# Fitting an antibody to the stbA carrier domain

A lone tyrosine was the only aromatic residue at this largely helical, acid-rich site on the carrier domain of stbA, a non-reducing polyketide synthase from Stachybotrys bisbyi. Every structure and binding change described here was computed from modelled interfaces rather than measured.

Target: AAGPSKIPELRALISAYTGVKEADIPDDVAFASLGLDSLSAMELAGELESSLGIKVSSDDVTTSTVASLAKQLPSGGA

Starting antibody Fv: VH: EVQLVQSGAEVKKPGESLKISCKGSGYFFTIYRIGWVRQMPGKGLEWMGIINPRKSDTRYSPSFQGQVTISADKSISTAYLQWSSLKASDTAMYYCARASGFSYRRINFDYWGQGTLVTVSS VL: QSVLTQPPSVSGAPGQRVTISCTGSSSNIGAGNYVHWYQQLPGTAPKLLIYGNNKRDSGVPDRFSGSKSGTSASLAITGLQSEDEADYYCQSTDSIKLIVVFGGGTKLTVL

Co-folded model of the target and the binder:
């Protein structure tokens, strides 16, 4: 089968850094609205690149959404 | 489903060493941190410390600093709690729990292991 | 002695409402830190019940609710049922020591 989508890993990263459960993260809500602060944003931006290859600055990650960052992911081989 | 499966109960004597384990499955182990919580018989929950398995970065409660070692082996999705020399007062239930929230302000524990009972007596 | 103070026990009859308080200080709940709640049924591991002050974990009935104000938090249980008989713990963090702190726990007895 094709490789799995990386969207679940993206949601897990957002969950781990915001403290919001994966199921409670809307696709189109900015991470700042989920409580992502500047310290968490700096660490999350680095983790997004190292784990998922997503390139985003710490300033830009706070206004990002699951949907917007998912555009940098492969489609999961679907 | 997220699962944290802990090693079995231990009966030990004072002065012996011990390493207990907590294996995570059903989630991306290195994304979440793992905390350890002690519950003495008939008592409440006490936070012992937390580890980021990706970075092997640990933080201890002051009450447990120098008393235990928290570690992880990310290649087998396992966290550990260990004592170099057990005391009778270490008799307790020990839980591992998956932490969510990077900032200390938001840390919560969304999935828990079943617990490891450690009995230390002569 | 726990950093967060909870009553040692509360009781109620089936169908009633009970509340469990969690009192902290300016260095934890009063610093704006979140409060979470755990249920521990007899002989089992704790289970997350409420997180982020007032959000129910998956599968938690809506008769459980949480709130936070000032230096304190509260867990409310309405329509009390026999299976609610358990120990309940609040949890937050301390901004000065940068540690996780639990309340001392509250034993809920139904009838």
């Amino acid at each position: 089968a094709a490789g799995p989508s990386k969207i679940p890993e993206l949601r897990a990263l957002i969950s781990a850094y915001t403290g919001v459960k994966e199921a409670d993260i809307p696709d189109d809500v900015a991470f700042a609205s989920l409580g992502l602060d500047s310290l968490s944003a700096m660490e999350l931006a680095g983790e997004l690149e190292s784990s998922l290859g997503i390139k985003v600055s710490s300033d830009d990650v706070t206004t990002s959404t699951v949907a917007s960052l998912a555009k940098q992911l492969p489609s999961g081989g679907a | 489903e997220v699962q944290l499966v802990q090693s079995g109960a231990e009966v030990k004597k004072p002065g012996e060493s011990l390493k207990i384990s907590c294996k995570g499955s059903g989630y991306f182990f290195t994304i979440y941190r793992i905390g350890w919580v002690r519950q003495m018989p008939g008592k409440g929950l006490e936070w012992m410390g937390i580890i980021n398995p990706r970075k092997s970065d640990t933080r201890y409660s002051p009450s447990f600093q120098g008393q235990v070692t928290i570690s992880a082996d990310k290649s087998i999705s396992t966290a550990y709690l260990q004592w170099s020399s057990l005391k009778a007062s270490d008799t307790a239930m020990y839980y591992c729990a998956r932490a969510s929230g990077f900032s200390y302000r938001r840390i919560n524990f969304d999935y828990w292991g079943q617990g490891t009972l450690v009995t230390v007596s002569s | 002695q726990s950093v967060l103070t909870q009553p040692p026990s509360v009781s109620g009859a089936p169908g009633q409402r009970v509340t469990i308080s969690c009192t902290g200080s300016s260095s934890n709940i009063g610093a704006g830190n979140y409060v979470h709640w755990y249920q521990q049924l007899p002989g089992t591991a704790p289970k997350l019940l409420i997180y982020g002050n007032n959000k129910r974990d998956s599968g938690v009935p809506d008769r459980f609710s949480g709130s936070k104000s000032g230096t304190s938090a509260s867990l409310a249980i309405t329509g009390l049922q026999s299976e609610d008989e358990a120990d309940y713990y609040c949890q937050s963090t301390d901004s000065i020591k940068l540690i996780v702190v639990f309340g001392g726990g509250t034993k809920l007895t139904v009838l």

Numbering is sequential along each chain. H: and L: mark the antibody's heavy and light chains, and unprefixed residues belong to the target. Each round mutated the running best, initially the starting Fv, and only predicted improvements were carried forward.

## Round 1

Mutating H:isoleucine 31 to leucine, H:glycine 101 to tyrosine and L:tyrosine 51 to glutamate was predicted to impair binding severely. Originally, H:Ile31 lay against Glu9, Ala12 and Leu13, H:Gly101 shared a backbone hydrogen bond with Ala16, and L:Tyr51 contacted Lys21 and Asp24. The variant could not be placed reliably, leaving the cause unresolved.

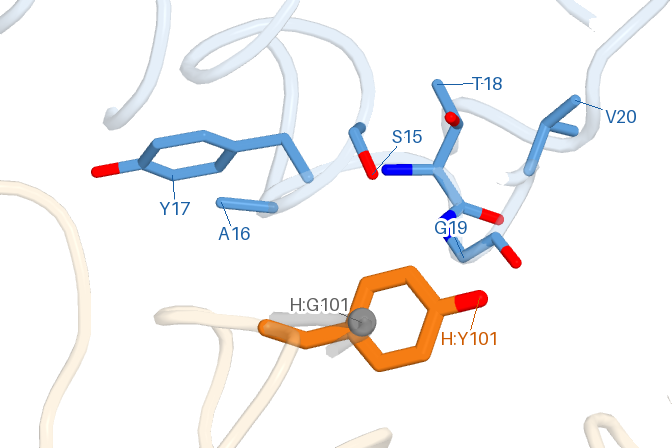
H:glycine 101 to tyrosine near Ala16 and Tyr17, with the old residue gray, the new orange and the target blue. Only one of the repeated predictions is pictured each time, with dashes for its possible hydrogen bonds; the text follows the consensus of the predictions, so the two can differ.

## Round 2

Together, H:tyrosine 32 to histidine, H:phenylalanine 102 to methionine and H:arginine 106 to glutamine were predicted to be tolerated. H:His32 lacked the tyrosine's hydrogen bonds to Ser15 and Glu22, and H:Met102 held Tyr17 but released Ser40 and Glu43. H:Gln106 added bonds to the backbone of Thr18 and Leu34, possibly compensating.

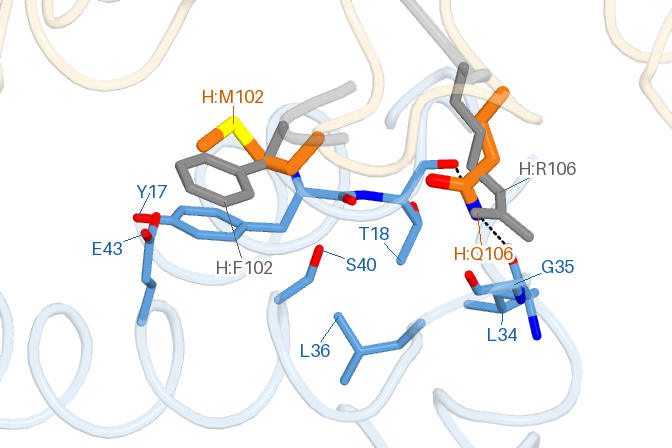
H:phenylalanine 102 to methionine and H:arginine 106 to glutamine, with Tyr17, Thr18 and Gly35.

## Round 3

Changing H:arginine 54 to glycine, H:serine 100 to tyrosine and L:tyrosine 51 to phenylalanine was expected to hurt badly. No dependable pose emerged. Glycine could not preserve the salt bridge to Glu47, and tyrosine may have crowded the spot where H:Ser100 bonded to Ser15's backbone.

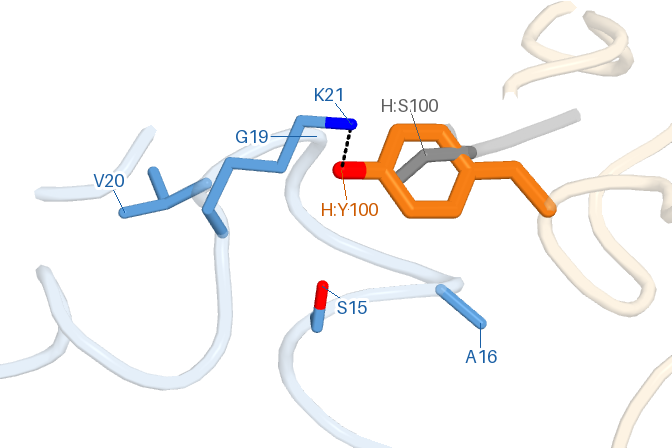
H:serine 100 to tyrosine beside Ser15 and Gly19.

## Round 4

Alone, H:glycine 101 to glutamine was expected to reduce affinity. Glycine had brought the loop within backbone hydrogen-bonding distance of Ala16. A side chain may have obstructed that approach, although the variant's placement was uncertain.

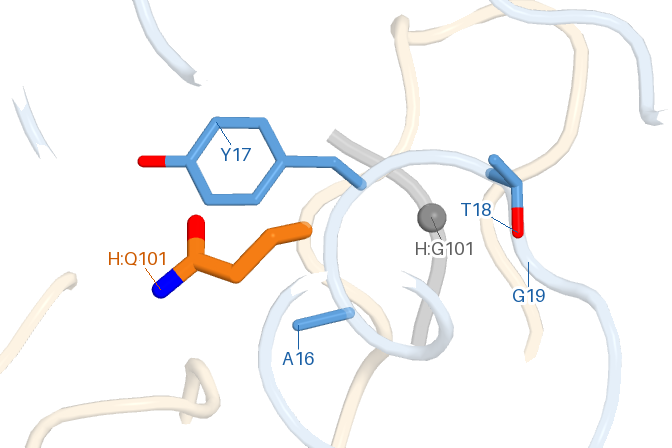
H:glycine 101 to glutamine, overlaid on the earlier pose near Ala16 and Tyr17.

## Round 5

The mutation of H:tyrosine 32 to glutamate was predicted to be highly damaging. The ring had covered Ala12 and Ala16, with hydrogen bonds to Ser15 and Glu22. The new contacts were unresolved, but glutamate probably sacrificed that packing and brought negative charge toward Glu22.

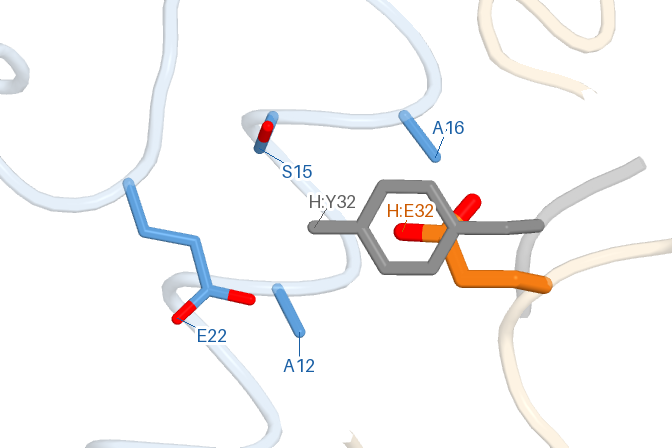
H:tyrosine 32 to glutamate among Ala12, Ser15, Ala16 and Glu22.

## Round 6

Switching H:glycine 101 to aspartate was predicted to impair binding. Like glutamine, it yielded no trustworthy pose. Since neutral and acidic replacements both fared poorly, limited room or backbone flexibility near Ala16 seemed a likelier explanation than charge alone.

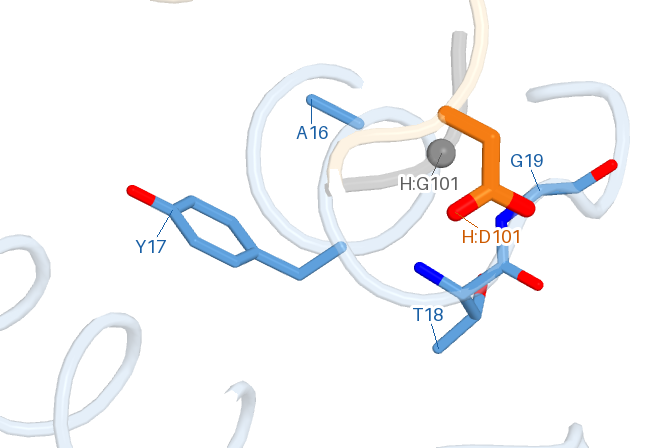
H:glycine 101 to aspartate alongside Ala16 through Gly19.

## Round 7

On its own, L:tyrosine 51 to phenylalanine was predicted to be tolerated. This framework residue lost its hydrogen bond to Asp24 and shifted from Lys21 to Gly19. Several heavy-chain contacts also disappeared, including H:Lys55's salt bridge to Glu43. The hydroxyl seemed dispensable, pointing suspicion in round 3 toward the heavy-chain mutations.

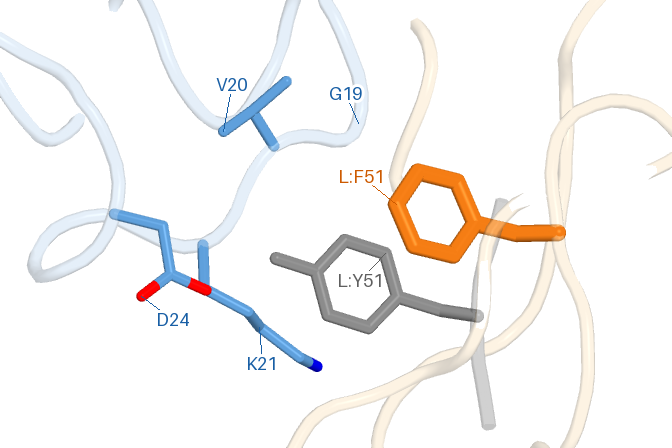
L:tyrosine 51 to phenylalanine near Gly19, Lys21 and Asp24.

## Round 8

Mutating H:phenylalanine 102 to valine was expected to leave affinity about level. Valine still touched Tyr17 and bonded through its backbone to Ala16, but no longer reached Ser40 or Glu43. A smaller hydrophobic group against Tyr17 apparently sufficed.

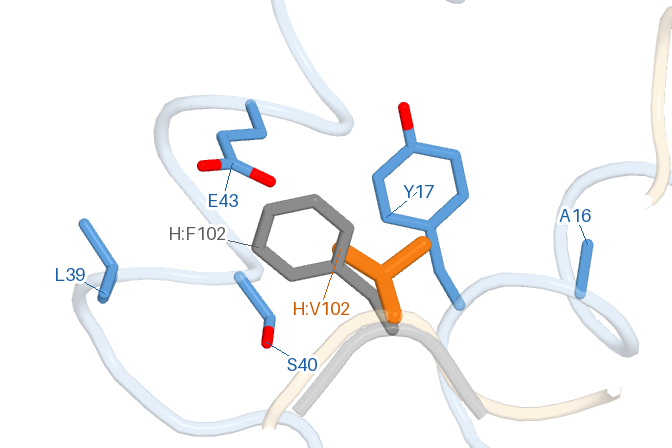
H:phenylalanine 102 to valine, with Tyr17, Ser40 and Glu43.

## Round 9

The change of L:aspartate 57 to glycine was expected neither to help nor to hurt. Its salt bridge to Lys21 vanished, as did heavy-chain contacts with Ser40 and Glu43. The contacts did not explain why these losses cost so little.

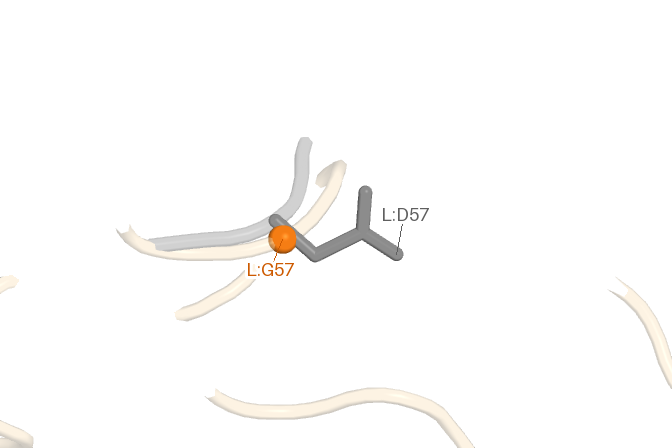
L:aspartate 57 to glycine, with the old binder overlaid on the new pose and no target residue close enough to draw.

## Round 10

Changing H:arginine 54 to lysine was predicted to improve binding. Lysine retained the salt bridge to Glu47 and added a hydrogen bond to Ser51, one helical turn away. Its compact charged tip may have suited that pair better. This variant became the running best.

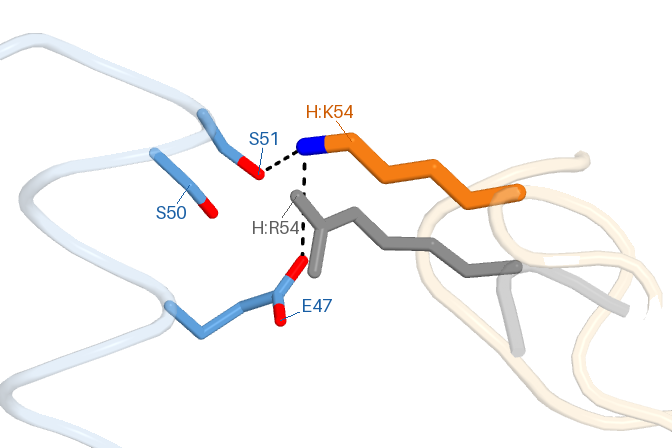
H:arginine 54 to lysine beside Glu47, Ser50 and Ser51.

## Round 11

In combination, H:phenylalanine 28 to tyrosine, H:tyrosine 32 to asparagine and H:phenylalanine 102 to isoleucine were expected to hurt. H:Tyr28 stayed against Pro8 and Glu9, H:Ile102 rested on Ala16 and Tyr17, and H:Ser103 gained a bond to Ser40. H:Asn32, however, only grazed Ala16, making the missing ring a plausible but unproven cause.

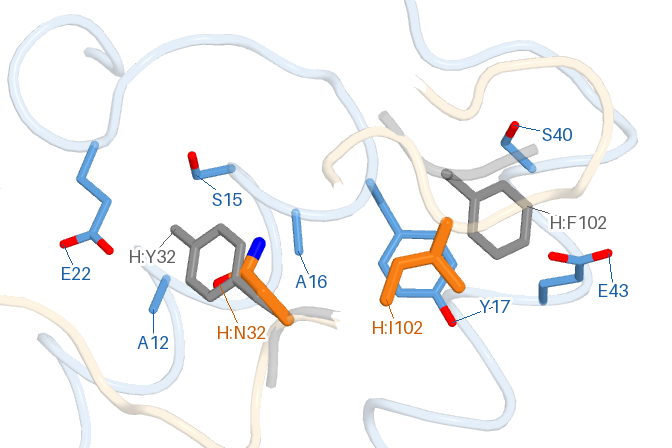
H:phenylalanine 102 to isoleucine and H:tyrosine 32 to asparagine around Ala16, Tyr17 and Glu22.

## Round 12

Mutating H:tyrosine 32 to valine, H:lysine 54 to tyrosine and L:tyrosine 51 to serine was expected to reduce affinity sharply. The complex could not be modelled with confidence. Losing both the ring over Ala12 and Ala16 and the charge facing Glu47 probably mattered, whereas L:Tyr51 had by then only skimmed the target.

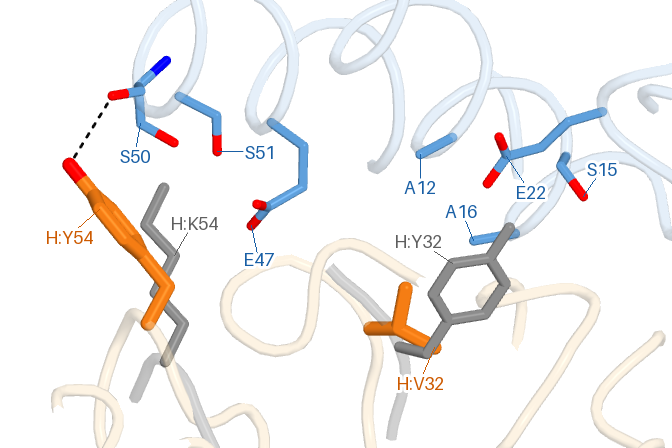
H:lysine 54 to tyrosine and H:tyrosine 32 to valine, with Glu47, Ser51, Ala16 and Glu22.

## Round 13

The trio of H:arginine 105 to glutamate, H:arginine 106 to glycine and L:lysine 55 to arginine was predicted to be advantageous, and all three entered the running best. The contacts offered little explanation. H:Gly106 gave up the arginine's hold on Gly35 and a salt bridge to Asp37, H:Glu105 sat near the like-charged Asp37, and L:Arg55 merely brushed Val20. Elsewhere, H:Phe28 regained contact with Ala12, while H:Phe102 lost a backbone bond to Tyr17.

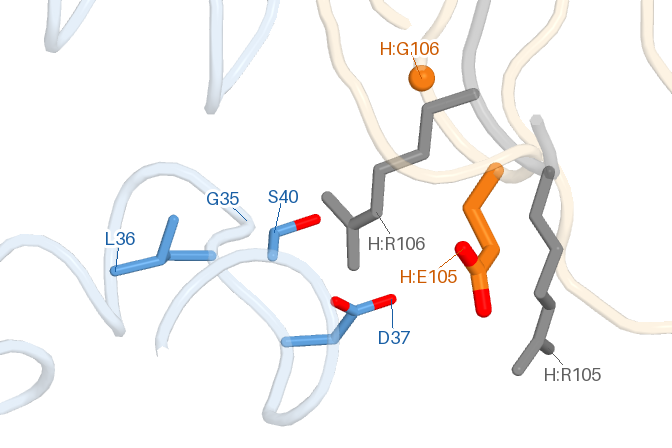
H:arginine 106 to glycine and H:arginine 105 to glutamate near Gly35 and Asp37.

## Round 14

Changing H:serine 100 to aspartate, H:glutamate 105 to leucine and H:asparagine 108 to serine was predicted to impair binding greatly. H:Asp100 pressed against Gly19 instead of bonding to Ser15's backbone, H:Leu105 met Asp37, and H:Ser108 lost a faint contact with Gly19. Replacing a hydrogen-bond donor with a carboxylate at H:100 may have been costly, though that mutation was not isolated.

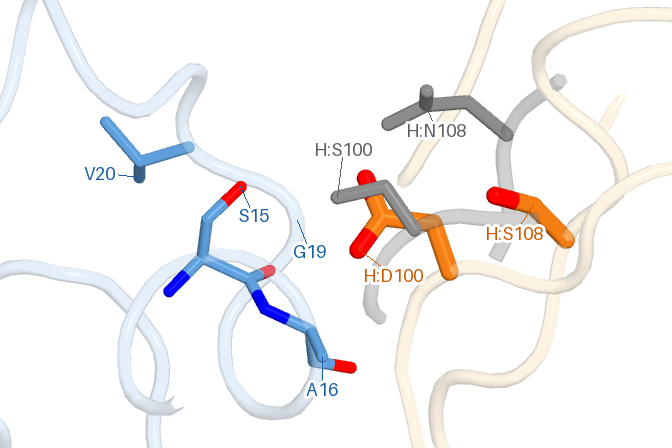
H:serine 100 to aspartate and H:asparagine 108 to serine beside Ser15 and Gly19.

## Round 15

Jointly, H:aspartate 57 to asparagine, H:phenylalanine 102 to tyrosine and H:phenylalanine 109 to leucine were expected to enhance affinity. H:Tyr102 kept the packing against Tyr17, Ser40 and Glu43, adding Leu39 and a backbone bond to Ala16. The other two made no consistent target contact, although removing an acid may have eased repulsion from this acidic surface. The credit could not be divided, and all three joined the running best.

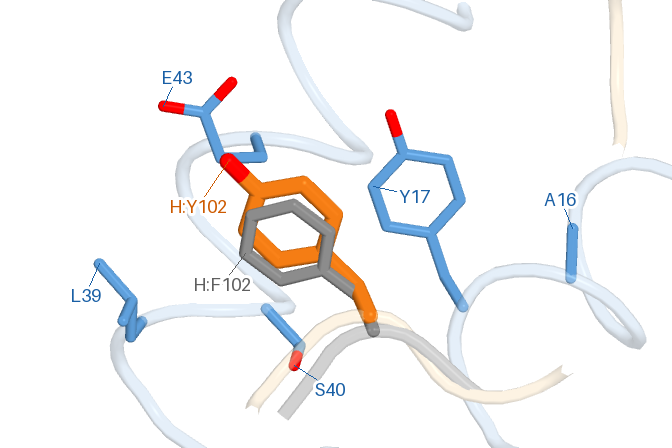
H:phenylalanine 102 to tyrosine among Tyr17, Leu39, Ser40 and Glu43.

## Round 16

Mutating H:serine 103 to tyrosine, H:asparagine 108 to histidine and H:tyrosine 111 to tryptophan was predicted to be very damaging. H:Tyr103 traded hydrogen bonds with Asp37 and Ser40 for contact with Leu39, and neighbouring H:Tyr102 lost its Ala16 bond and Ser40 contact. H:His108 and H:Trp111 preserved their predecessors' contacts, so bulk at H:103 was the leading suspect.

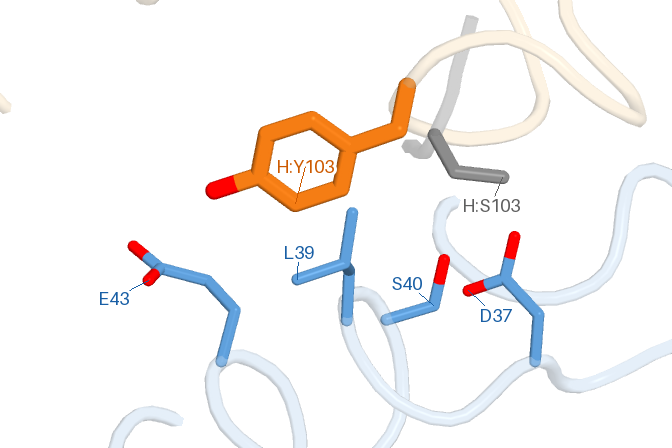
H:serine 103 to tyrosine near Asp37, Leu39 and Ser40.

## Round 17

Switching L:tyrosine 34 to histidine was predicted to leave binding essentially unchanged. Tyrosine had only glanced off Gly35, and histidine made no lasting contact, so little seemed at stake at this edge.

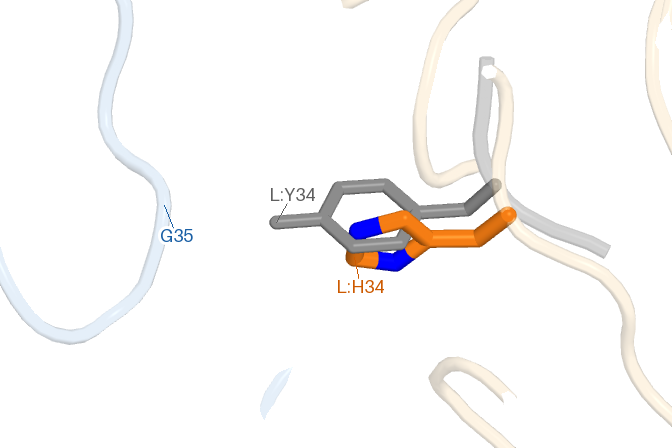
L:tyrosine 34 to histidine beside Gly35.

## Round 18

The mutation of H:glutamate 105 to threonine was expected to help, and it was kept. Glutamate had held a negative charge close to Asp37, whereas neutral threonine touched it only lightly. Relief of repulsion was the likely reason.

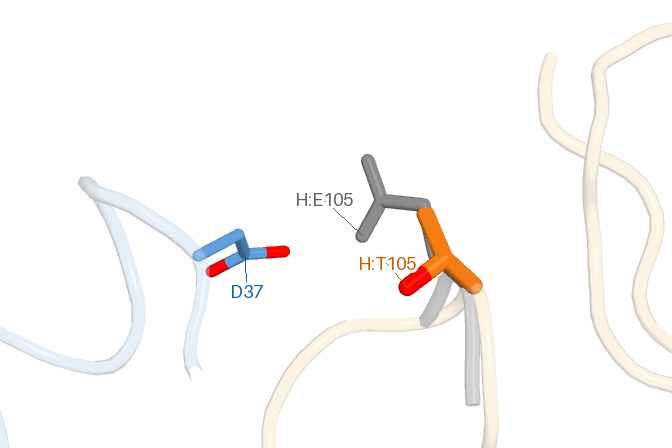
H:glutamate 105 to threonine next to Asp37.

## What the predictions favored

Round 18 gave the overall best design, predicted to bind far better than the start. Its new residues were H:Lys54, H:Asn57, H:Tyr102, H:Thr105, H:Gly106, H:Leu109 and L:Arg55.

Final Fv: VH: EVQLVQSGAEVKKPGESLKISCKGSGYFFTIYRIGWVRQMPGKGLEWMGIINPKKSNTRYSPSFQGQVTISADKSISTAYLQWSSLKASDTAMYYCARASGYSYTGINLDYWGQGTLVTVSS VL: QSVLTQPPSVSGAPGQRVTISCTGSSSNIGAGNYVHWYQQLPGTAPKLLIYGNNRRDSGVPDRFSGSKSGTSASLAITGLQSEDEADYYCQSTDSIKLIVVFGGGTKLTVL

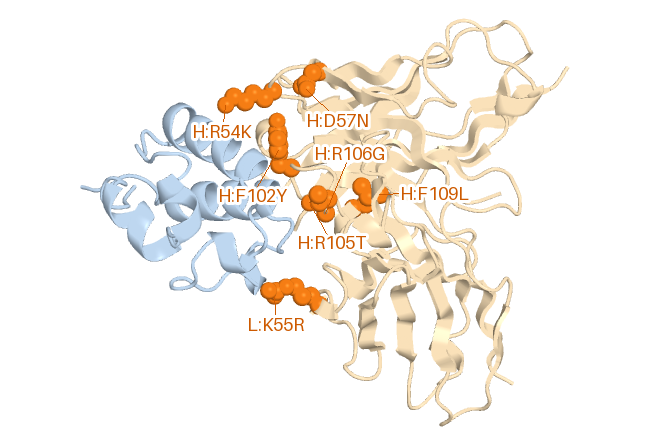
The final complex, with the target pale blue, the binder pale orange and side chains that differ from the start as orange spheres.

The heavy chain carried most of the modelled interface. H:Phe28, H:Ile31 and H:Tyr32 covered the helix from Pro8 to Ala16, and the predictions favored a ring at H:32. They also favored glycine at H:101 and small hydrogen-bonding serines at H:100 and H:103. H:102 accepted several hydrophobic side chains against Tyr17, with tyrosine present in the best design.

Around that core, the predictions favored lysine at H:54 facing Glu47 and Ser51, and neutral threonine over glutamate at H:105. The L:Tyr51 hydroxyl and L:Asp57 salt bridge each appeared optional. The clearest things to avoid were acids at H:32 or H:105 and side chains at H:101, while combined mutations also cautioned against bulk or charge at H:100 and bulk at H:103.